# Fitting an antibody to a patchwork of acid and grease on a STAS domain

An exposed hydrophobic side chain rewards a binder that covers it, while a carboxylate resists burial unless it is offered a polar partner. This site, on a STAS domain-containing protein from an unclassified Amycolatopsis, has both. Its loops set aspartates and a glutamate beside leucines and a phenylalanine, and its helices add further nonpolar patches and arginines.

Here an antibody Fv is altered one mutant at a time, and each mutant is compared with the parent sequence, the best design up to that point. All structures and outcomes come from comparing computed models of the complex, and none is measured.

Target: MPSHENASAGSSADDSLVVARRHIDGVTVLTVTGEVDLLTVADFTAALGSVPPGPLALDLTGVTFLDSSGINAILRASGKVEAAGDRLLVIADIADETDTVGRPLRLSGADELLTFAPSVTAALARLR

Starting antibody: VH: EVQLLESGGGLVQPGGSLRLSCAASGFTKSIALMSWVRQAPGKGLELVSDIINKAYDYATYYSDSVKDRFTISRDDSKNTLYLQMNSLRAEDTAVYYCTVVYRKGLEYWGQGTLVTVSS VL: DIQLTQSPSSLSASVGDRVTITCRASQSYGLLNFIEPHWYQQKPGKAPKLLIYRNDDLHSGVPSRFSGSGSGTDFTLTISSLQPEDFATYYCQHLGLLGRTFGGGTKVEIK

A model of the two together, with the target as the first chain:
């Protein structure tokens, strides 16, 4: 099975956010690295909006900062994917009370509106 | 060291104009949001105006109390924020603070510049 | 836009008292109400100083008697044992995508 090269990546002008996109077995995988904040959320939102129709795996394990603007962007993307009849899975450590991503997701209640996987591999197995 | 230095405050008659400036220094990355926040004597903090960065085409917000009289702008090449205040009224009397929002939502405040509108 | 309502608007307290200040957020337009308010302390003639970053993260150099808590739309600032230097006005503040919003303030006065 040939692998698909990264078709696009989003980054901020200051390189504090990088979003890499891959397409694997009918699933779009977005790997997000860096800070999601007011400086970068426009680029983050654009990257989420550029995803072709279909199931989406959102890998947040490389995120070092996540605020309410980023959480709202994730929730809007989840709503659009689900309204189209597809699924979004978020890769993040939701159980760790100190995790940079899991903690704000739990405190916001967004964890109750999202579905999580422990790894990209696990997410791909569930989205096919 | 991060520093915000306001200037341009002073005494002005009703109907007059002032231009406030705020020079931001010590920021190694782009500033996300620049704002003017004012505080009338004995009152709370009131947002006057915001201006976002280039990614949002420098979108602006004005409180209803200053809309159509004040104009915010920013010059990213100098990291400087401006407020053009026209048709000033007695209720515009306040300390005007320059504030910025930086990466990770970090916020910085200047020491303020006093604007007094009195006949 | 989210509106922030603080209560009480003022209170009187003695040194050593436990003080609790609340901040309630209105619902955001069509989105989940997720906010992580900052808390500021302001003394007369001075700019506000950050106390609590993103709801419950104590800012560097702030005494441990200050704490923030809450979730959803209801948040609190607590001073566990009020000290003389704590008599000030306290503000909660939310940063939204298109601007910031301040609560009305809570003045803590000596009894």
């Amino acid at each position: 099975m040939p692998s698909h090269e990264n078709a696009s990546a989003g980054s901020s002008a200051d390189d504090s956010l990088v979003v890499a996109r891959r397409h694997i077995d009918g699933v779009t995988v977005l790997t997000v690295t860096g800070e999601v904040d007011l400086l970068t959320v426009a680029d983050f939102t654009a990257a989420l909006g550029s995803v072709p129709p279909g199931p989406l795996a959102l890998d947040l394990t490389g995120v070092t900062f996540l605020d309410s603007s980023g959480i709202n962007a994730i929730l809007r993307a989840s709503g659009k994917v689900e309204a189209a009849g597809d699924r979004l899975l978020v890769i993040a450590d939701i159980a760790d009370e100190t995790d940079t991503v899991g903690r704000p997701l739990r405190l916001s209640g967004a964890d109750e509106l999202l579905t999580f996987a422990p790894s990209v591999t696990a997410a791909l197995a569930r989205l096919r | 060291e991060v520093q915000l230095l306001e200037s341009g405050g002073g005494l002005v008659q009703p109907g007059g104009s002032l231009r406030l400036s705020c020079a931001a220094s010590g920021f190694t990355k782009s500033i996300a949001l620049m704002s003017w926040v004012r505080q009338a004597p004995g009152k709370g903090l009131e947002l006057v105006s915001d201006i976002i960065n280039k990614a949002y085409d420098y979108a602006t917000y004005y409180s209803d109390s200053v809309k159509d009289r004040f104009t915010i702008s920013r010059d990213d090449s100098k990291n400087t924020l401006y407020l053009q205040m026209n048709s000033l009224r007695a209720e515009d009397t306040a300390v005007y603070y320059c504030t910025v929002v930086y990466r990770k939502g970090l916020e910085y405040w200047g020491q303020g510049t006093l604007v007094t509108v009195s006949s | 836009d989210i509106q922030l309502t603080q209560s009480p608007s003022s209170l009187s307290a003695s040194v050593g008292d436990r003080v609790t200040i609340t901040c309630r957020a209105s619902q955001s337009y069509g989105l989940l109400n997720f906010i992580e308010p900052h808390w500021y302390q302001q003394k007369p003639g001075k700019a506000p100083k950050l106390l609590i970053y993103r709801n419950d993260d104590l800012h560097s150099g702030v005494p441990s008697r200050f704490s923030g808590s809450g979730s959803g739309t209801d948040f609190t600032l607590t001073i566990s044992s009020l000290q003389p230097e704590d008599f000030a006005t306290y503000y909660c503040q939310h940063l939204g995508l298109l601007g910031r919003t301040f609560g009305g303030g809570t003045k803590v006065e000596i009894k």

Residues are numbered sequentially along each chain, without a standard antibody scheme.

## 1. Heavy K104H

Heavy K104, in CDR-H3, forms a salt bridge with target E35, lies against E35 and F65, and hydrogen-bonds through its backbone to D37. With histidine here, predicted binding is sharply reduced, and the mutant has no reliable pose. Shorter and mostly uncharged, histidine probably cannot match lysine's reach or its attraction to the glutamate.

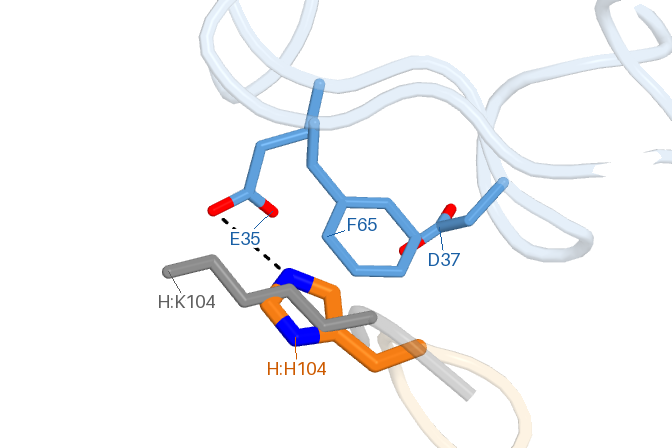
Heavy K104H near target E35, D37 and F65, with the old side chain gray, the new one orange and target residues blue. Each close-up shows one of several predicted models, with close polar atoms joined by dashes; some don't hold up in repeat predictions, and the text doesn't count them.

## 2. Light P37I

Light P37, in CDR-L1, makes no consistent contact with the target. Its replacement is predicted to be neutral. Isoleucine also stays clear, and although neighboring light E36 gains hydrogen bonds to target S68, they bring no evident benefit. The proline stays.

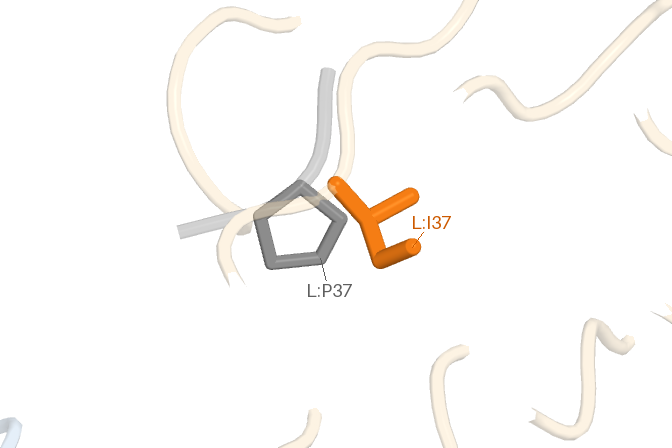
Light P37I, with no target residue near enough to draw.

## 3. Heavy I52F, heavy A55S and light F34Y

In CDR-H2, heavy I52 has no steady contact and heavy A55 grazes target A42. Light F34, in CDR-L1, rests against target S68, I71 and S108. Predicted affinity rises, and all three replacements enter the parent sequence.

Heavy F52 now reaches target L38, heavy S55 brushes A42 and D43, and light Y34 adds L107 to its contacts. Heavy Y56 also settles against L38 and hydrogen-bonds to its backbone. Better coverage of the two leucines may explain the gain, though no single replacement can take the credit.

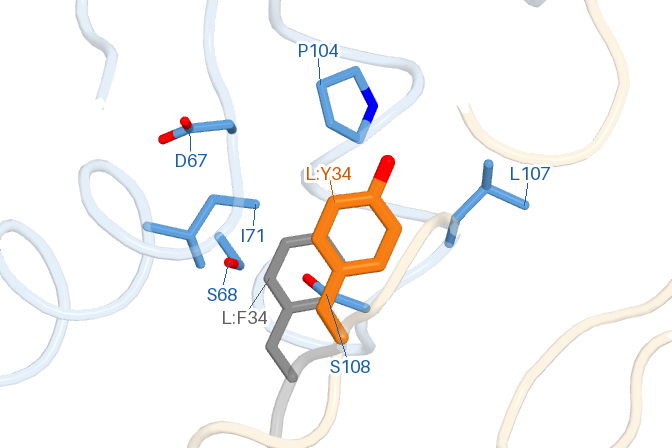
Light F34Y among target D67, S68, I71, P104, L107 and S108.

## 4. Heavy K29D, S55A and Y56L

Heavy K29, in CDR-H1, skims target D15 and S16, and heavy S55 skims A42 and D43. Heavy Y56 covers L38 and A42 and bonds to the L38 backbone. Predicted binding is weaker for this mutant.

Heavy D29 puts a negative charge near target D14, while heavy A55 only grazes A42. Heavy L56 loses the hydrogen bond and most of the packing, and heavy L33 slips off L38. Repulsion and poorer coverage could both contribute.

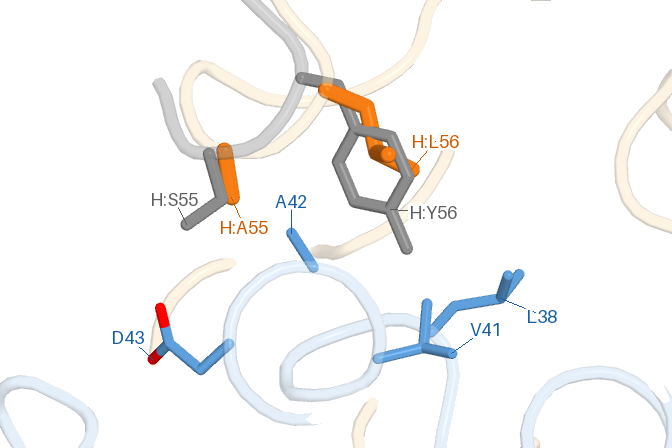
Heavy Y56L and S55A beside target L38, V41, A42 and D43.

## 5. Light L95H

Light L95, in CDR-L3, sits against target L38. With histidine in its place, predicted binding is improved, and the replacement is carried forward.

The histidine itself hardly touches L38, but light L97 now packs there. The benefit may therefore be indirect, with the loop settling so that a different leucine does the covering.

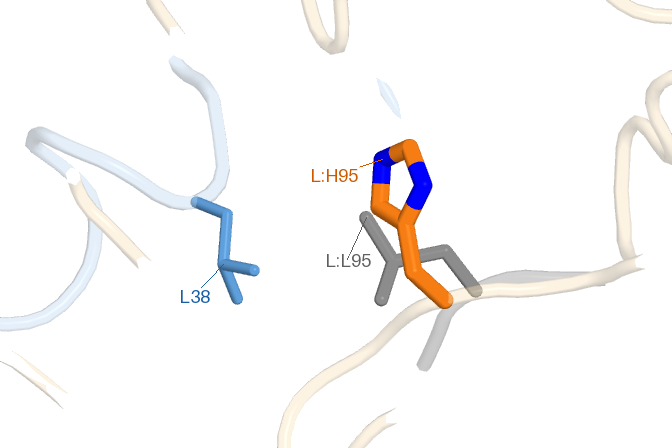
Light L95H next to target L38.

## 6. Heavy N53W, heavy S55W and light L97P

Heavy N53 lightly touches target L39, heavy S55 lightly touches A42 and D43, and light L97 lies against L38 and S69. Together the replacements are predicted to be strongly deleterious.

Heavy W53 gains packing with target A13 and L39, while heavy W55 and light P97 keep their predecessors' partners. These contacts do not explain the loss, although two bulky rings and a proline might strain the loops.

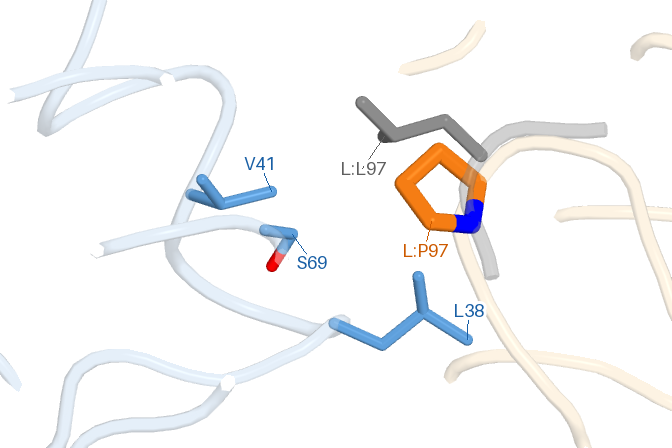
Light L97P with target L38, V41 and S69.

## 7. Heavy Y56F, heavy K104R and light D56S

Heavy Y56 holds target L38 and A42, heavy K104 engages E35, D37 and F65, and light D56, in CDR-L2, pairs with target R103. Predicted binding is essentially unchanged, so the parent sequence stands.

Heavy R104 reproduces lysine's contacts, suggesting that a long cation is what this position needs. Heavy F56 lacks the hydrogen bond and rests on V41 and A42, heavy L33 and F52 leave L38, and light S56 loses the salt bridge. Those contacts seem dispensable here, unless the arginine offsets their loss.

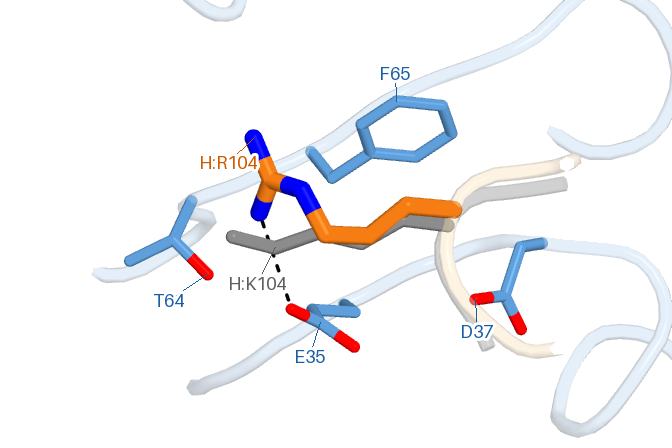
Heavy K104R near target E35, D37, T64 and F65.

## 8. Light N55T

Light N55, in CDR-L2, has no lasting contact with the target. Predicted affinity holds level with threonine, which makes none either, as might be expected for a mild change at an unengaged position. It is not adopted.

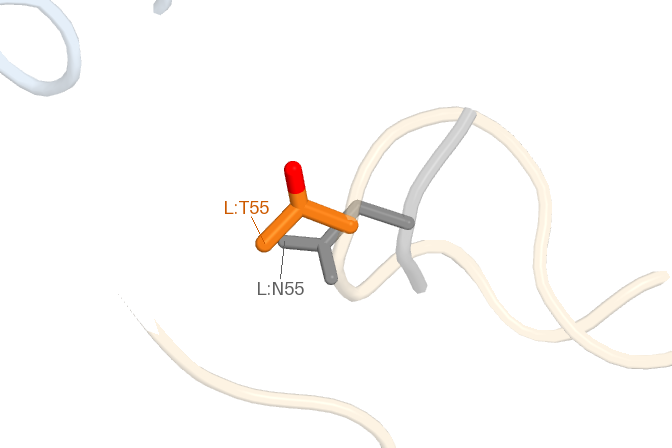
Light N55T, with no target residue within drawing range.

## 9. Heavy L33I, light Y34R and light L97F

Heavy L33 and light L97 both contact target L38, with L97 also meeting S69. Light Y34 lies across target S68, I71, L107 and S108. Predicted affinity falls steeply, and the model cannot place the mutant with confidence.

Arginine may suit the largely nonpolar patch at I71 and L107 poorly, and the other two replacements reshape the packing around L38. Their effects cannot be separated.

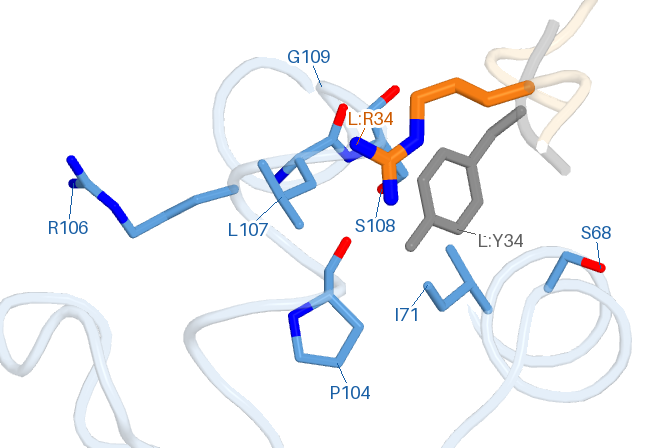
Light Y34R, overlaid on the parent's pose, with target S68, I71, P104, R106, L107, S108 and G109.

## 10. Heavy Y56I, heavy V101M and light L32P

Heavy Y56 and V101 both pack against target L38, and Y56 also touches A42 and bonds to the L38 backbone. Light L32 meets target I71, L75 and S108. Predicted binding is much weaker, with no dependable pose to inspect.

Losing the aromatic ring, crowding L38 with a longer side chain or bending CDR-L1 with proline could each be responsible.

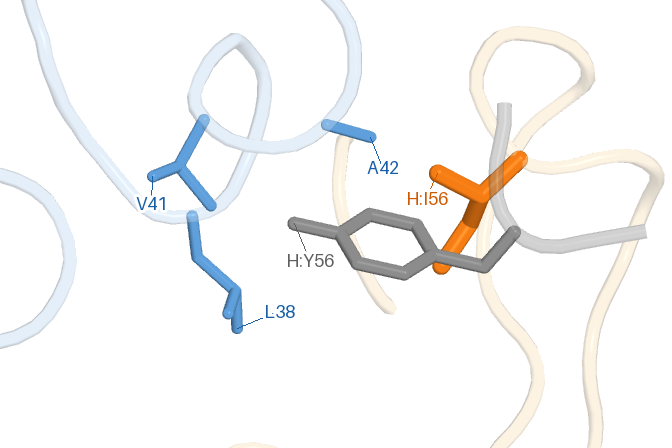
Heavy Y56I, overlaid on the parent's pose, with target L38, V41 and A42.

## 11. Heavy R103K, light Y29E and light L32A

Heavy R103 forms a salt bridge with target E35, light Y29 has no regular partner, and light L32 covers I71, L75 and S108. The combination is predicted to be neutral and is set aside.

The pose shifts. Heavy K103 only skirts E35, D37 and L39, and light E29 remains unengaged. Light A32 keeps I71 and makes a backbone hydrogen bond to N72. Light Y34 picks up target P104, while heavy-chain contacts with D14 and L38 are lost, so gains and losses may roughly cancel.

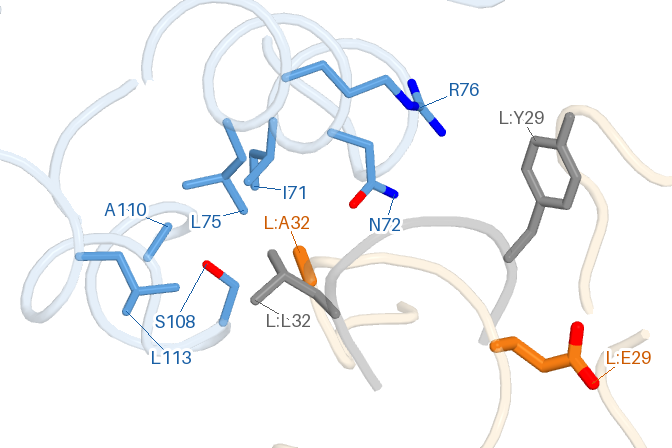
Light L32A and Y29E with target I71, N72, L75, R76, S108, A110 and L113.

## 12. Light N33I

Light N33, in CDR-L1, makes no stable target contact. The replacement leaves predicted binding about unchanged and is not kept. Isoleucine just reaches target N72 while light L32 lets go of L75, so the added hydrophobic surface apparently finds little to cover.

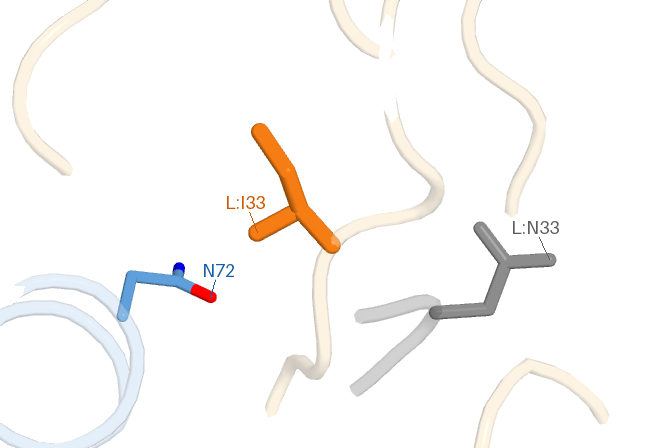
Light N33I beside target N72.

## 13. Heavy R103D

This replacement reverses the charge of heavy R103, a salt-bridge partner of target E35. Predicted affinity falls sharply.

Aspartate now sits close to the glutamate. Heavy K29 forms a new salt bridge with E35, and heavy S30 loses its hydrogen bond to D14. Since lysine at heavy 103 is tolerated in mutant 11 without a firm bridge, repulsion probably matters more than the missing ion pair.

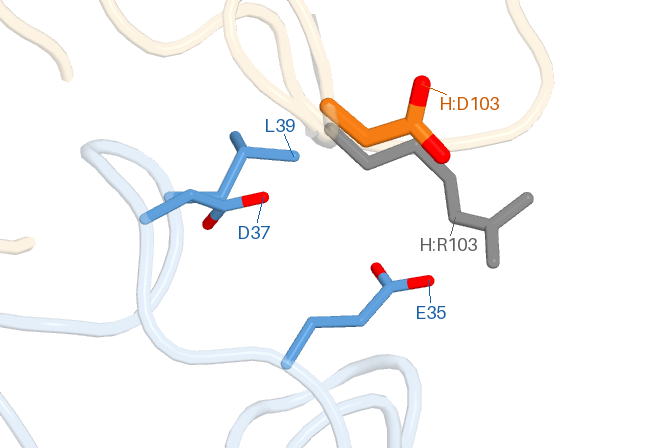
Heavy R103D near target E35, D37 and L39.

## 14. Heavy N53Y, heavy G105Q and light G30S

Heavy N53 grazes target L39, heavy G105 grazes F65, and light G30 has no steady partner. Predicted binding is greatly reduced.

Heavy Y53 packs against L39 and bonds to its backbone, heavy Q105 meets F65, and light S30 stays unengaged. But the pose moves, separating heavy A32 from L38 and L39, and heavy S30 from D14. The larger side chains may win local contacts at the expense of the overall fit.

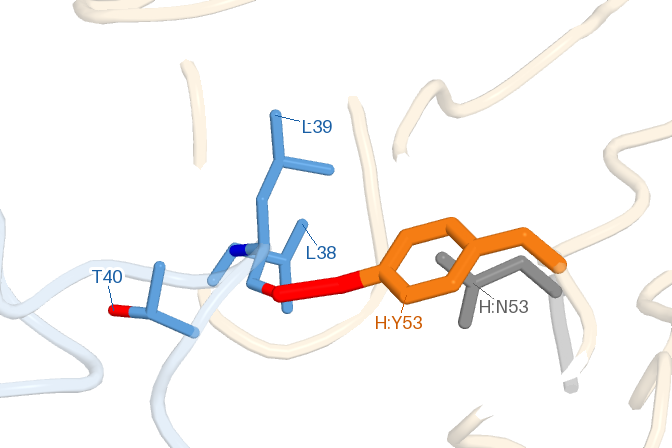
Heavy N53Y with target L38, L39 and T40.

## 15. Heavy K29F

In the current parent sequence, heavy K29 lies against target D14 and bonds to its backbone. Phenylalanine is predicted to be neutral, and the lysine stays.

The ring finds no consistent partner, and heavy S30 and A32 lose their contacts. Heavy I31 takes up D14 and L39, however, and heavy L33 reaches L39, so CDR-H1 seems able to compensate.

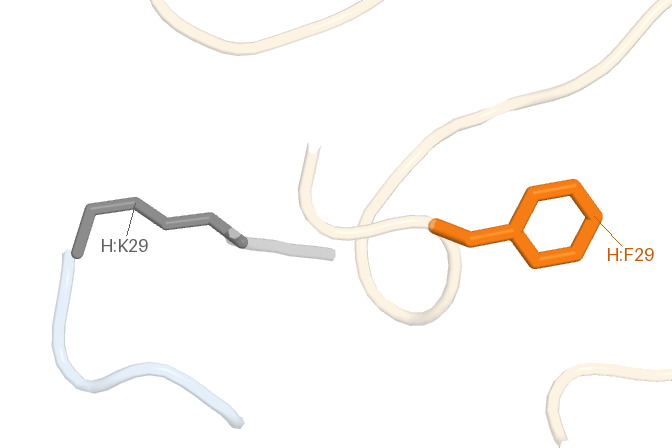
Heavy K29F, with the old binder overlaid on the new pose and no target residue close enough to draw.

## 16. Light G96P

Light G96, in CDR-L3, makes only glancing contact with target L38. Proline here is predicted to be highly deleterious.

It has no steady contact, but losing so slight a touch hardly explains the result. More likely, the loop needs a backbone shape that glycine allows and proline forbids.

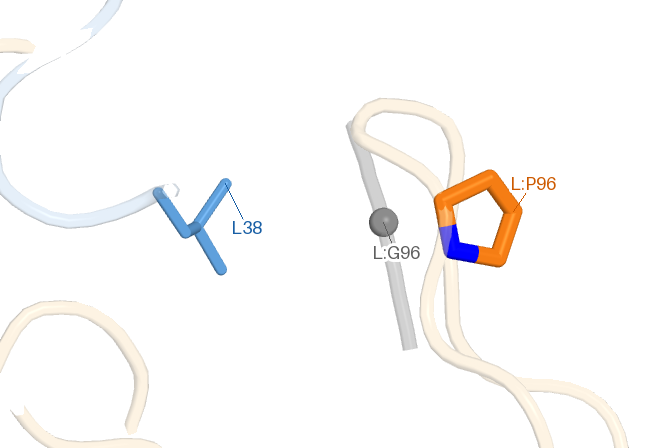
Light G96P near target L38.

## What this target wants from a binder

The best design is mutant 5, carrying heavy I52F and A55S with light F34Y and L95H. Its predicted binding is much stronger than that of the starting antibody, and the modelled interface is moderately confident.

Final antibody: VH: EVQLLESGGGLVQPGGSLRLSCAASGFTKSIALMSWVRQAPGKGLELVSDIFNKSYDYATYYSDSVKDRFTISRDDSKNTLYLQMNSLRAEDTAVYYCTVVYRKGLEYWGQGTLVTVSS VL: DIQLTQSPSSLSASVGDRVTITCRASQSYGLLNYIEPHWYQQKPGKAPKLLIYRNDDLHSGVPSRFSGSGSGTDFTLTISSLQPEDFATYYCQHHGLLGRTFGGGTKVEIK

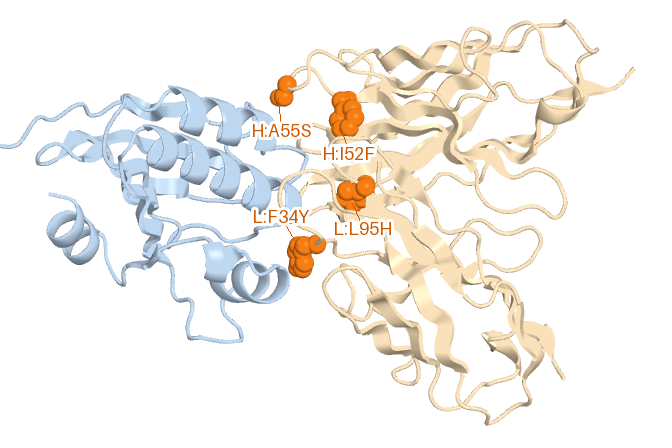
The final complex, with the target pale blue, the binder pale orange and the side chains that differ from the start as orange spheres.

The predictions favor a nonpolar enclosure for target L38, built from heavy A32, L33, F52, Y56 and V101 and light L97, with histidine preferred to leucine at light 95. Mutants that retain predicted affinity all keep an aromatic ring at heavy 56, and another at light 34 facing the target's I71 patch, though neither position is tested alone.

At target E35, they favor long, positive side chains: lysine or arginine at heavy 103 and 104. Heavy K29, light L32 and the salt bridge from light D56 appear more negotiable.

The clearest things to avoid are an acid at heavy 103, histidine at heavy 104 and proline at light 96. Large aromatics at heavy 53 are also suspect, though they are tried only alongside other replacements. Extra contacts alone do not ensure better predicted binding, and the models favor those that preserve both the cover over L38 and the positive charge beside E35.